# A minibinder for SecB 2, variant by variant

The binder covers a surface of protein-export protein SecB 2 from Francisella tularensis subsp. holarctica that consists of an exposed strand edge, nearby loops and an adjacent helical face.

Target sequence: MQNNEIQPSFLIQKVYTKDVSFETINSPACFKEQWNPSSDFNIDINTTKINDENFELDLTITVTTKNNETNAYIAEVTQSGIFTITSMSEEQIDSVLNTYCANTLFPYAKRIIDSSIIKGGFLPLNLAPINFDAIYLQKKSSPKREH

Starting binder sequence: NNNMKAADGSPLRVRVVIDDLASGRRYVSEAEVPRLDAAKRELDRLGARSPGLDPLTVSLAKVMVEAAVEKGQNEIEITIIRR

A model of the two together, with the target as the first chain:
Amino acid sequence: MQNNEIQPSFLIQKVYTKDVSFETINSPACFKEQWNPSSDFNIDINTTKINDENFELDLTITVTTKNNETNAYIAEVTQSGIFTITSMSEEQIDSVLNTYCANTLFPYAKRIIDSSIIKGGFLPLNLAPINFDAIYLQKKSSPKREH
Amino acid sequence: NNNMKAADGSPLRVRVVIDDLASGRRYVSEAEVPRLDAAKRELDRLGARSPGLDPLTVSLAKVMVEAAVEKGQNEIEITIIRR
């Protein structure tokens, strides 16, 4: 017997960089000092429903690096994608966006961050792999902020 | 739930097509299986025989098959297109 319902499908429509910023804080003085860096980074994932079948994911990665106690640079990238996802529940779509889709965007964001850092005259970071499943689980267990 | 089967107890007919347009490769799994766990094992076999197929994409396929089974479907066709 034929199933007449629409089957689940997934399509990557577009991958693009929405925003790039890079700023050195203490150059050129920073280059005269011994390089002893520490970096802090933040990952933000924002999803937008375009219509019933199409979704945008924004992956924003922010890196702030200090040399000793003095800021050296800040780099930020928002890497975005448009995805068609059909015949799945809202909860399932949210999971796919925050995990599979985020993993798809991460290599693009990492490359831009490393390139920006190199162009600033610094050694590139080697960002560790990101566990987007863990990030998503933590997001689901946190108190929801209203509006 | 890996133990899920069709609502009426029928076997699951599962076809998964993954098109990687960047590489020009196409991956297909088609099987008749009694339950969701067997459908997922068939997708693992697809991954094992397909060295260019990203394991995360196999996991996506499993989630999509699971979604169709949860809706009570027993004839399931999944399409994944990467660019």

Binder strand 3 pairs with the target strand through backbone hydrogen bonds to target F10 and I12. Beside it, binder helix 2 rests on a largely hydrophobic patch formed by target P8, F10, M88, V96 and Y100.

All structures and binding changes here are computed predictions, with nothing measured at the bench. Each variant is built from the best design so far, the incumbent, and compared with it. Residues are the binder's unless marked as the target's.

## 1. L56R, M64A, E75P

Q: What follows from L56R and M64A in helix 2, plus E75P in the loop after it?

A: Predicted binding is slightly reduced, so the start remains the incumbent. M64 reaches target P8, S9, F10 and M88, whereas alanine only grazes P8 and M88. R56 keeps leucine's partners, and P75 drops a backbone hydrogen bond to target N3. Lost methionine packing is a plausible cause, though it is not tested alone.

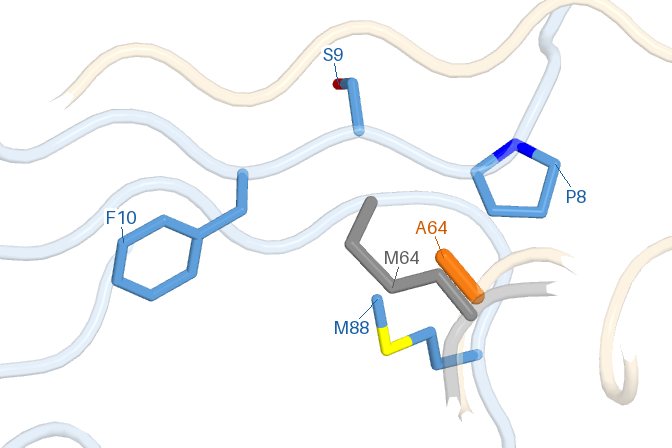
M64A beside target P8, S9, F10 and M88, with the old side chain gray, the new one orange and target residues blue. These views use one predicted model apiece and draw its polar contacts as dashes; the text counts only contacts that most of the models share.

## 2. K71R, I78V

Q: How do two conservative replacements fare, K71R in helix 2 and I78V in strand 3?

A: The calculation favors them, and both enter the incumbent. Arginine settles against target S87, which lysine only brushed, while the smaller valine still meets target P8. Q73 also gains a hydrogen bond to target Q7. Either replacement could be responsible.

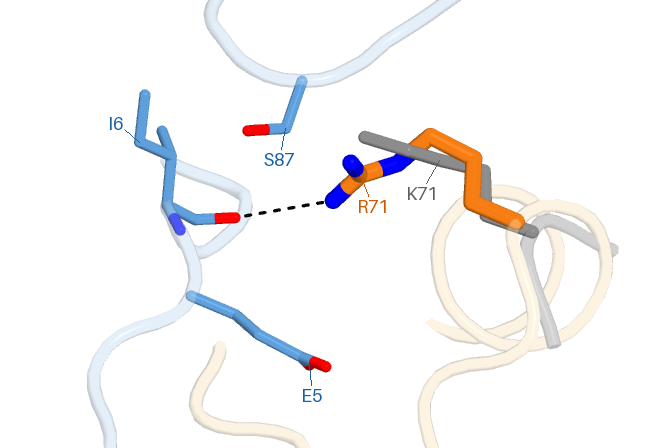
K71R with target E5, I6 and S87.

## 3. R71K, Q73K, R83Q

Q: What if R71K restores the lysine, alongside Q73K in the loop and R83Q at the C terminus?

A: Predicted binding is essentially unchanged, and the incumbent stays. Position 73 trades hydrogen bonds with target E5 and Q7 for one to the backbone of target N4. K71 bonds to the target backbone at S87, and Q83 does so at I12 and Q13. These polar exchanges may roughly cancel.

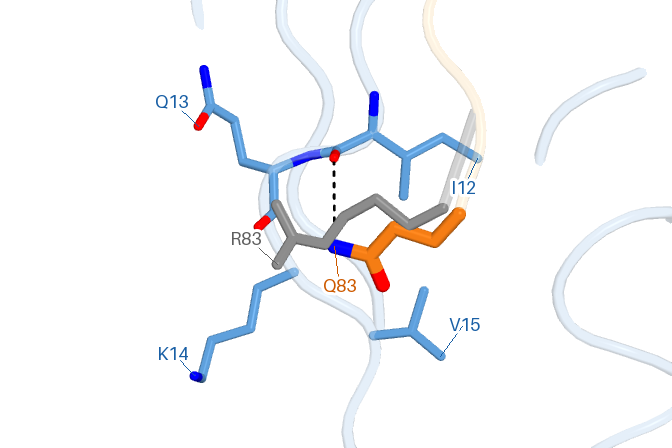
R83Q with target I12, Q13, K14 and V15.

## 4. L56I, T79N

Q: How does the calculation judge L56I in helix 2 with T79N in strand 3?

A: It strongly disfavors the pair, and neither is kept. Both positions retain their partners, so their own contacts do not explain the drop. Elsewhere, packing is lost between T57 and target Y100, A68 and target P8, and R82 and target I12. Backbone preferences may matter: isoleucine suits helices less than leucine, and asparagine suits strands less than threonine.

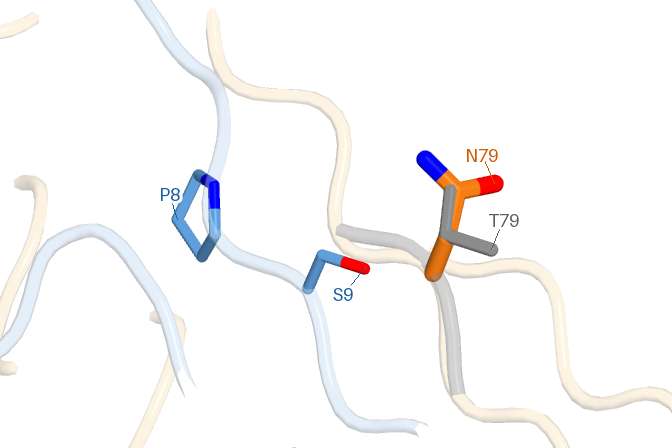
T79N with target P8 and S9.

## 5. V16L, I80Q

Q: What comes of V16L in strand 1 and I80Q in strand 3?

A: Predicted binding is greatly reduced, and the incumbent stands. I80 lies against target F10, but glutamine hardly reaches that ring, and T57 loses its hydrogen bond and packing with target Y100. A polar amide probably fits this hydrophobic spot poorly. Position 16 has no steady target contact with either side chain, although V16L could disturb the binder's fold.

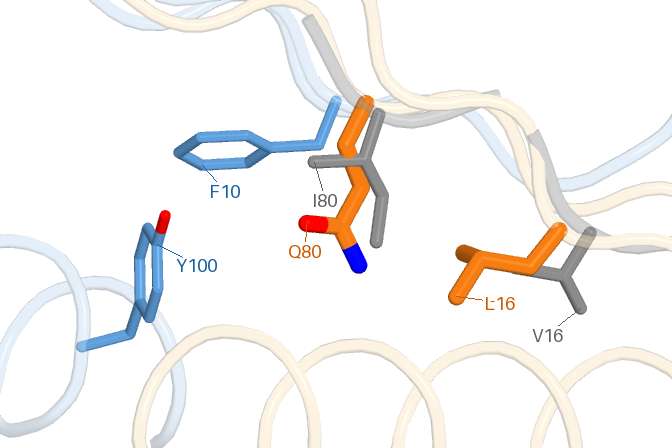
I80Q and V16L, with target F10 and Y100.

## 6. L56R, E75P, R83Q

Q: What happens when L56R and E75P return, this time with R83Q?

A: The calculation has no clear preference, so none is adopted. R56 still lies against target Y100 and N103, P75 keeps the backbone bond to target Q7, and Q83 holds target I12 but not Q13. R71 gains a salt bridge with target E5, while some helix packing is lost. This result adds to the suspicion that M64A was the liability in variant 1.

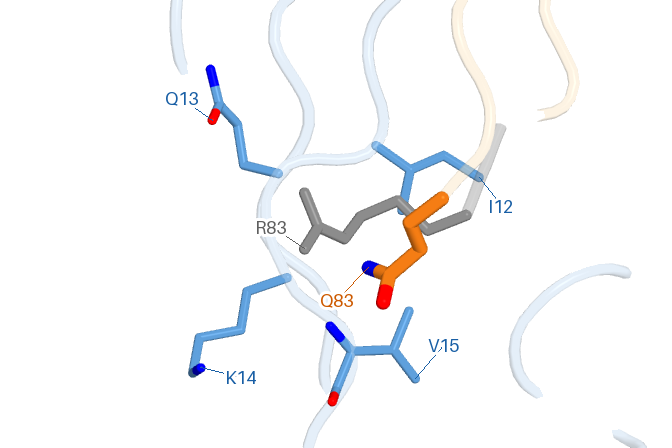
R83Q beside target I12 through V15.

## 7. R71K, R82I, R83Q

Q: How do R71K and R83Q fare with R82I at the end of strand 3?

A: Predicted binding is slightly improved, making this the incumbent. R82 touched target I12 and hydrogen-bonded to target Y100. Isoleucine gives up that bond but nestles among target F10, I12 and Y100. K71 and Q83 both make less contact than the arginines did, so the hydrophobic fit of I82 is a reasonable, though unisolated, explanation.

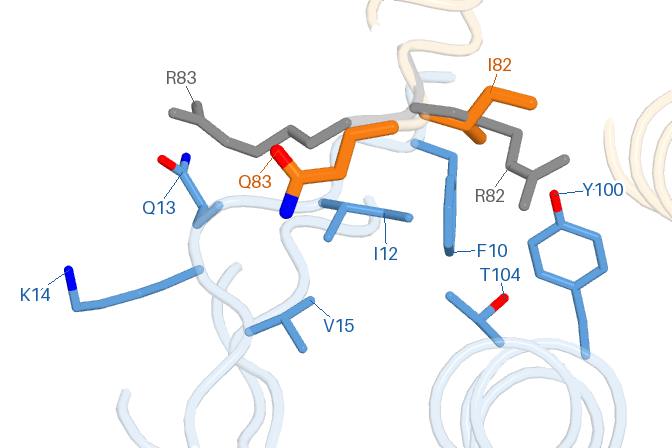
R82I and R83Q with target F10, I12, Q13, Y100 and T104.

## 8. E75P, Q83R

Q: What is the effect of E75P in the loop with Q83R at the terminus?

A: Predicted binding stays about level, and the incumbent is retained. R83 adds hydrogen bonds to the target backbone at I12 and Q13. P75 keeps the bond to target Q7 but loses that to N3, and I82 slips off target F10. The extra terminal bonds bring no net benefit in this combination.

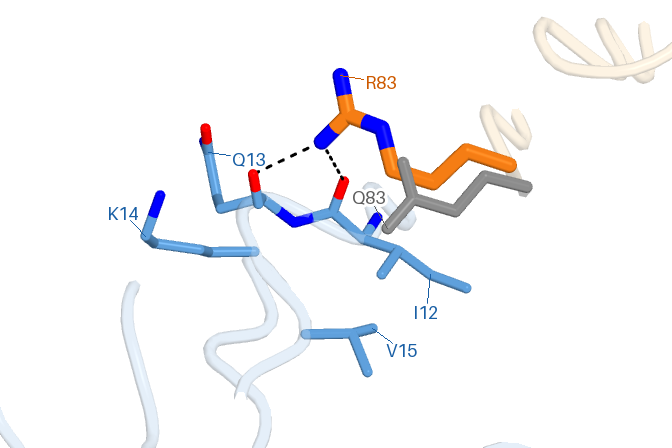
Q83R with target I12, Q13, K14 and V15.

## 9. V63M, E75A

Q: Does V63M in helix 2, together with E75A in the loop, shift the prediction?

A: It is about the same, and neither is kept. Methionine reaches target V96, which valine only skimmed. A75 preserves the bonds to target N3 and Q7, as these use its backbone and need no glutamate side chain. Meanwhile, A68 loses contact with target P8.

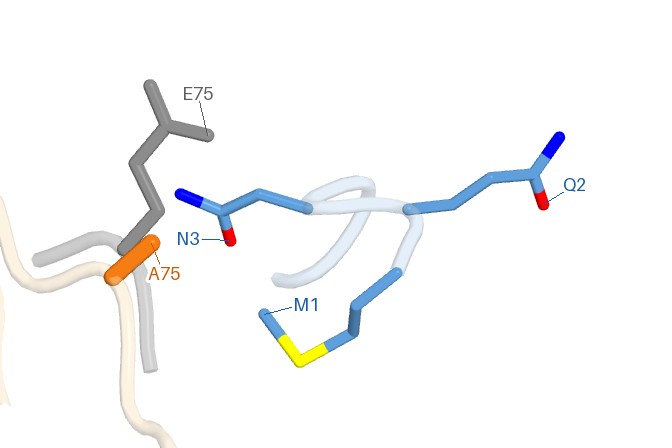
E75A with target M1, Q2 and N3.

## 10. M4L, V63I

Q: What about V63I, paired with M4L in the binder's N-terminal loop?

A: The variant is neither favored nor disfavored, leaving the incumbent in place. Position 4 makes no lasting target contact before or after. Isoleucine at 63 meets target V96 as methionine did, again without an evident reward.

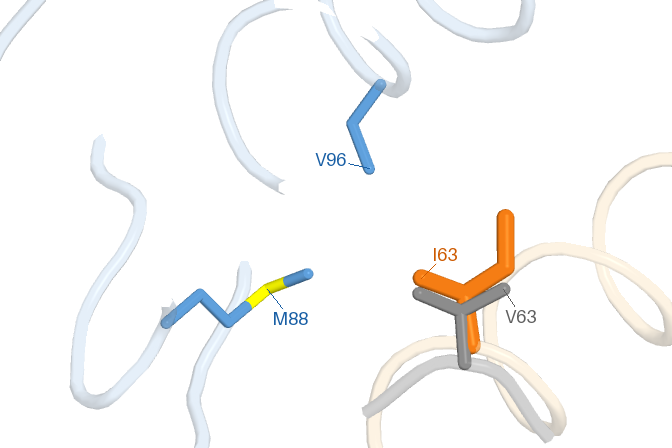
V63I with target M88 and V96.

## 11. V63Y, A67Y

Q: How does helix 2 respond to two aromatic replacements, V63Y and A67Y?

A: Predicted binding is roughly unchanged, and the tyrosines are not carried forward. Y63 covers target M88, Q92 and V96 and hydrogen-bonds to Q92. Y67 extends beyond alanine's contact with target M88 to I6, S89 and Q92. However, E70 loses its bond to target Q92, and Q73 its bond to target Q7. There seems to be room for bulk here, with gains perhaps offset by losses.

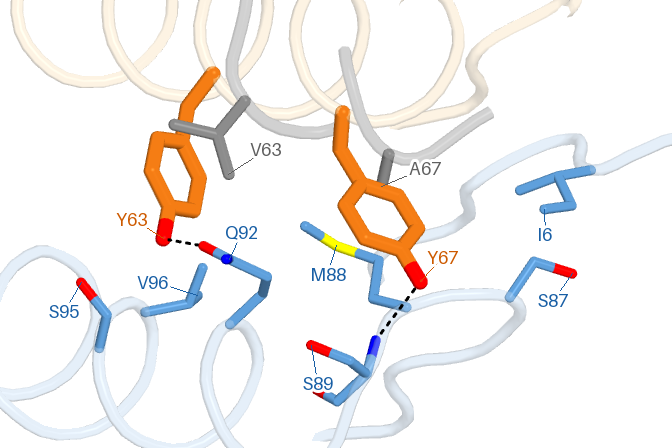
V63Y and A67Y with target I6, M88, S89, Q92 and V96.

## 12. M64V, T79F

Q: What results from M64V in helix 2 and T79F in strand 3?

A: The variant is heavily disfavored by the calculation and is set aside. Valine keeps only target P8, giving up methionine's reach to S9, F10 and M88. F79 retains backbone pairing with target F10 but loses it with P8. Weakening helix packing and strand pairing together may explain why this drop exceeds that of variant 1.

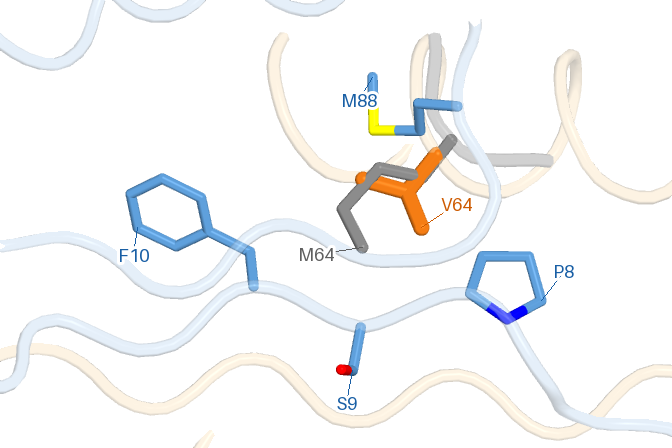
M64V with target P8, S9, F10 and M88.

## 13. L56N, T79R, Q83D

Q: Where do L56N in helix 2, T79R in strand 3 and terminal Q83D lead?

A: Predicted binding is reduced, so the incumbent holds. N56 touches target Y100 but no longer N103, and D83 has little contact left with target I12. R79 preserves the backbone pairing. The cause cannot be assigned, but every variant replacing T79 has fared worse, which may reflect how well β-branched threonine suits a strand.

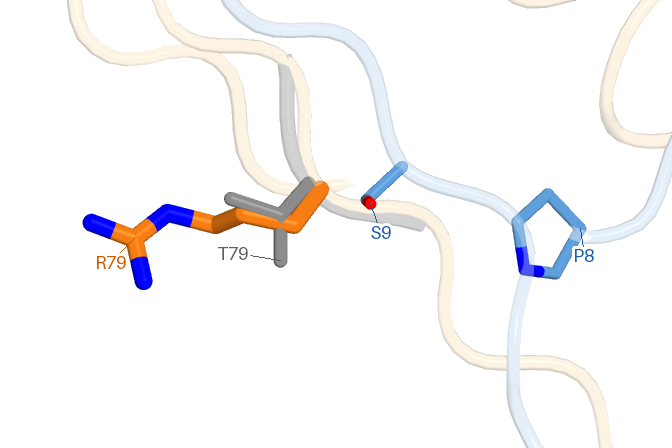
T79R with target P8 and S9.

## 14. A68G, Q73L, E75P

Q: How does A68G in helix 2 fare with Q73L and E75P in the loop?

A: Predicted binding is improved, and all three join the incumbent. Glycine gives up most of alanine's contact with target P8. Leucine lies along target E5 and Q7, replacing the hydrogen bond to Q7 with packing. P75 keeps its backbone bond to target Q7 and may stiffen the loop, although earlier variants carrying it showed no gain. The contacts alone do not explain the improvement.

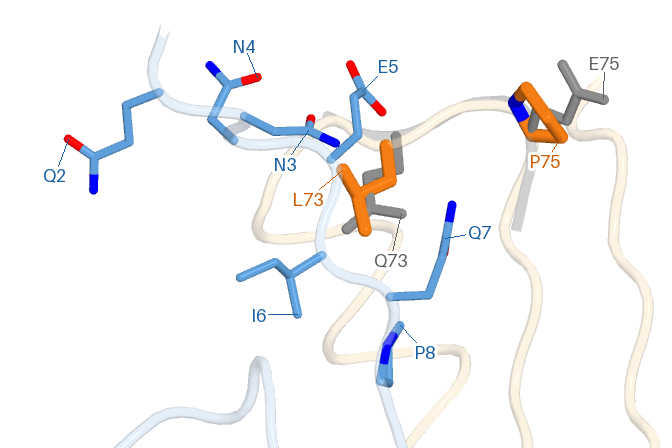
Q73L and E75P with target Q2 through P8.

## What the target asks of a binder

Variant 14 is the best overall, with predicted binding far better than the start and a confidently modelled interface. It differs from the start by A68G, Q73L, E75P, I78V, R82I and R83Q.

Final binder sequence: NNNMKAADGSPLRVRVVIDDLASGRRYVSEAEVPRLDAAKRELDRLGARSPGLDPLTVSLAKVMVEAGVEKGLNPIEVTIIIQ

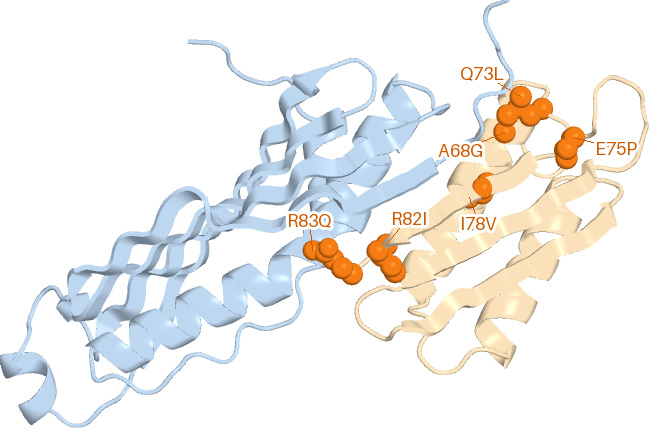
The final complex, with the target pale blue, the binder pale orange and side chains that differ from the start as orange spheres.

The predictions favor a binder strand that pairs through the backbones of T79 and I81 with target P8, F10 and I12. Hydrophobic side chains support that pairing: V78 on target P8, I80 on target F10, and I82 on target F10 and I12.

In helix 2, the favored designs keep L56 and the hydrogen-bonding T57 against target Y100, with L60 among target F10, V96 and Y100. The long, flexible M64 spans target P8, F10 and M88. Near the target's N-terminal loop, the calculation prefers G68, L73 and P75 as a set.

Positions 63, 67, 71 and 75 appear tolerant, and added bulk at 63 and 67 earns no predicted gain. Position 83 accepts arginine or glutamine. Although no replacement is tested alone, the predictions argue against shortening M64, making position 80 polar, or exchanging T79 for asparagine, phenylalanine or arginine.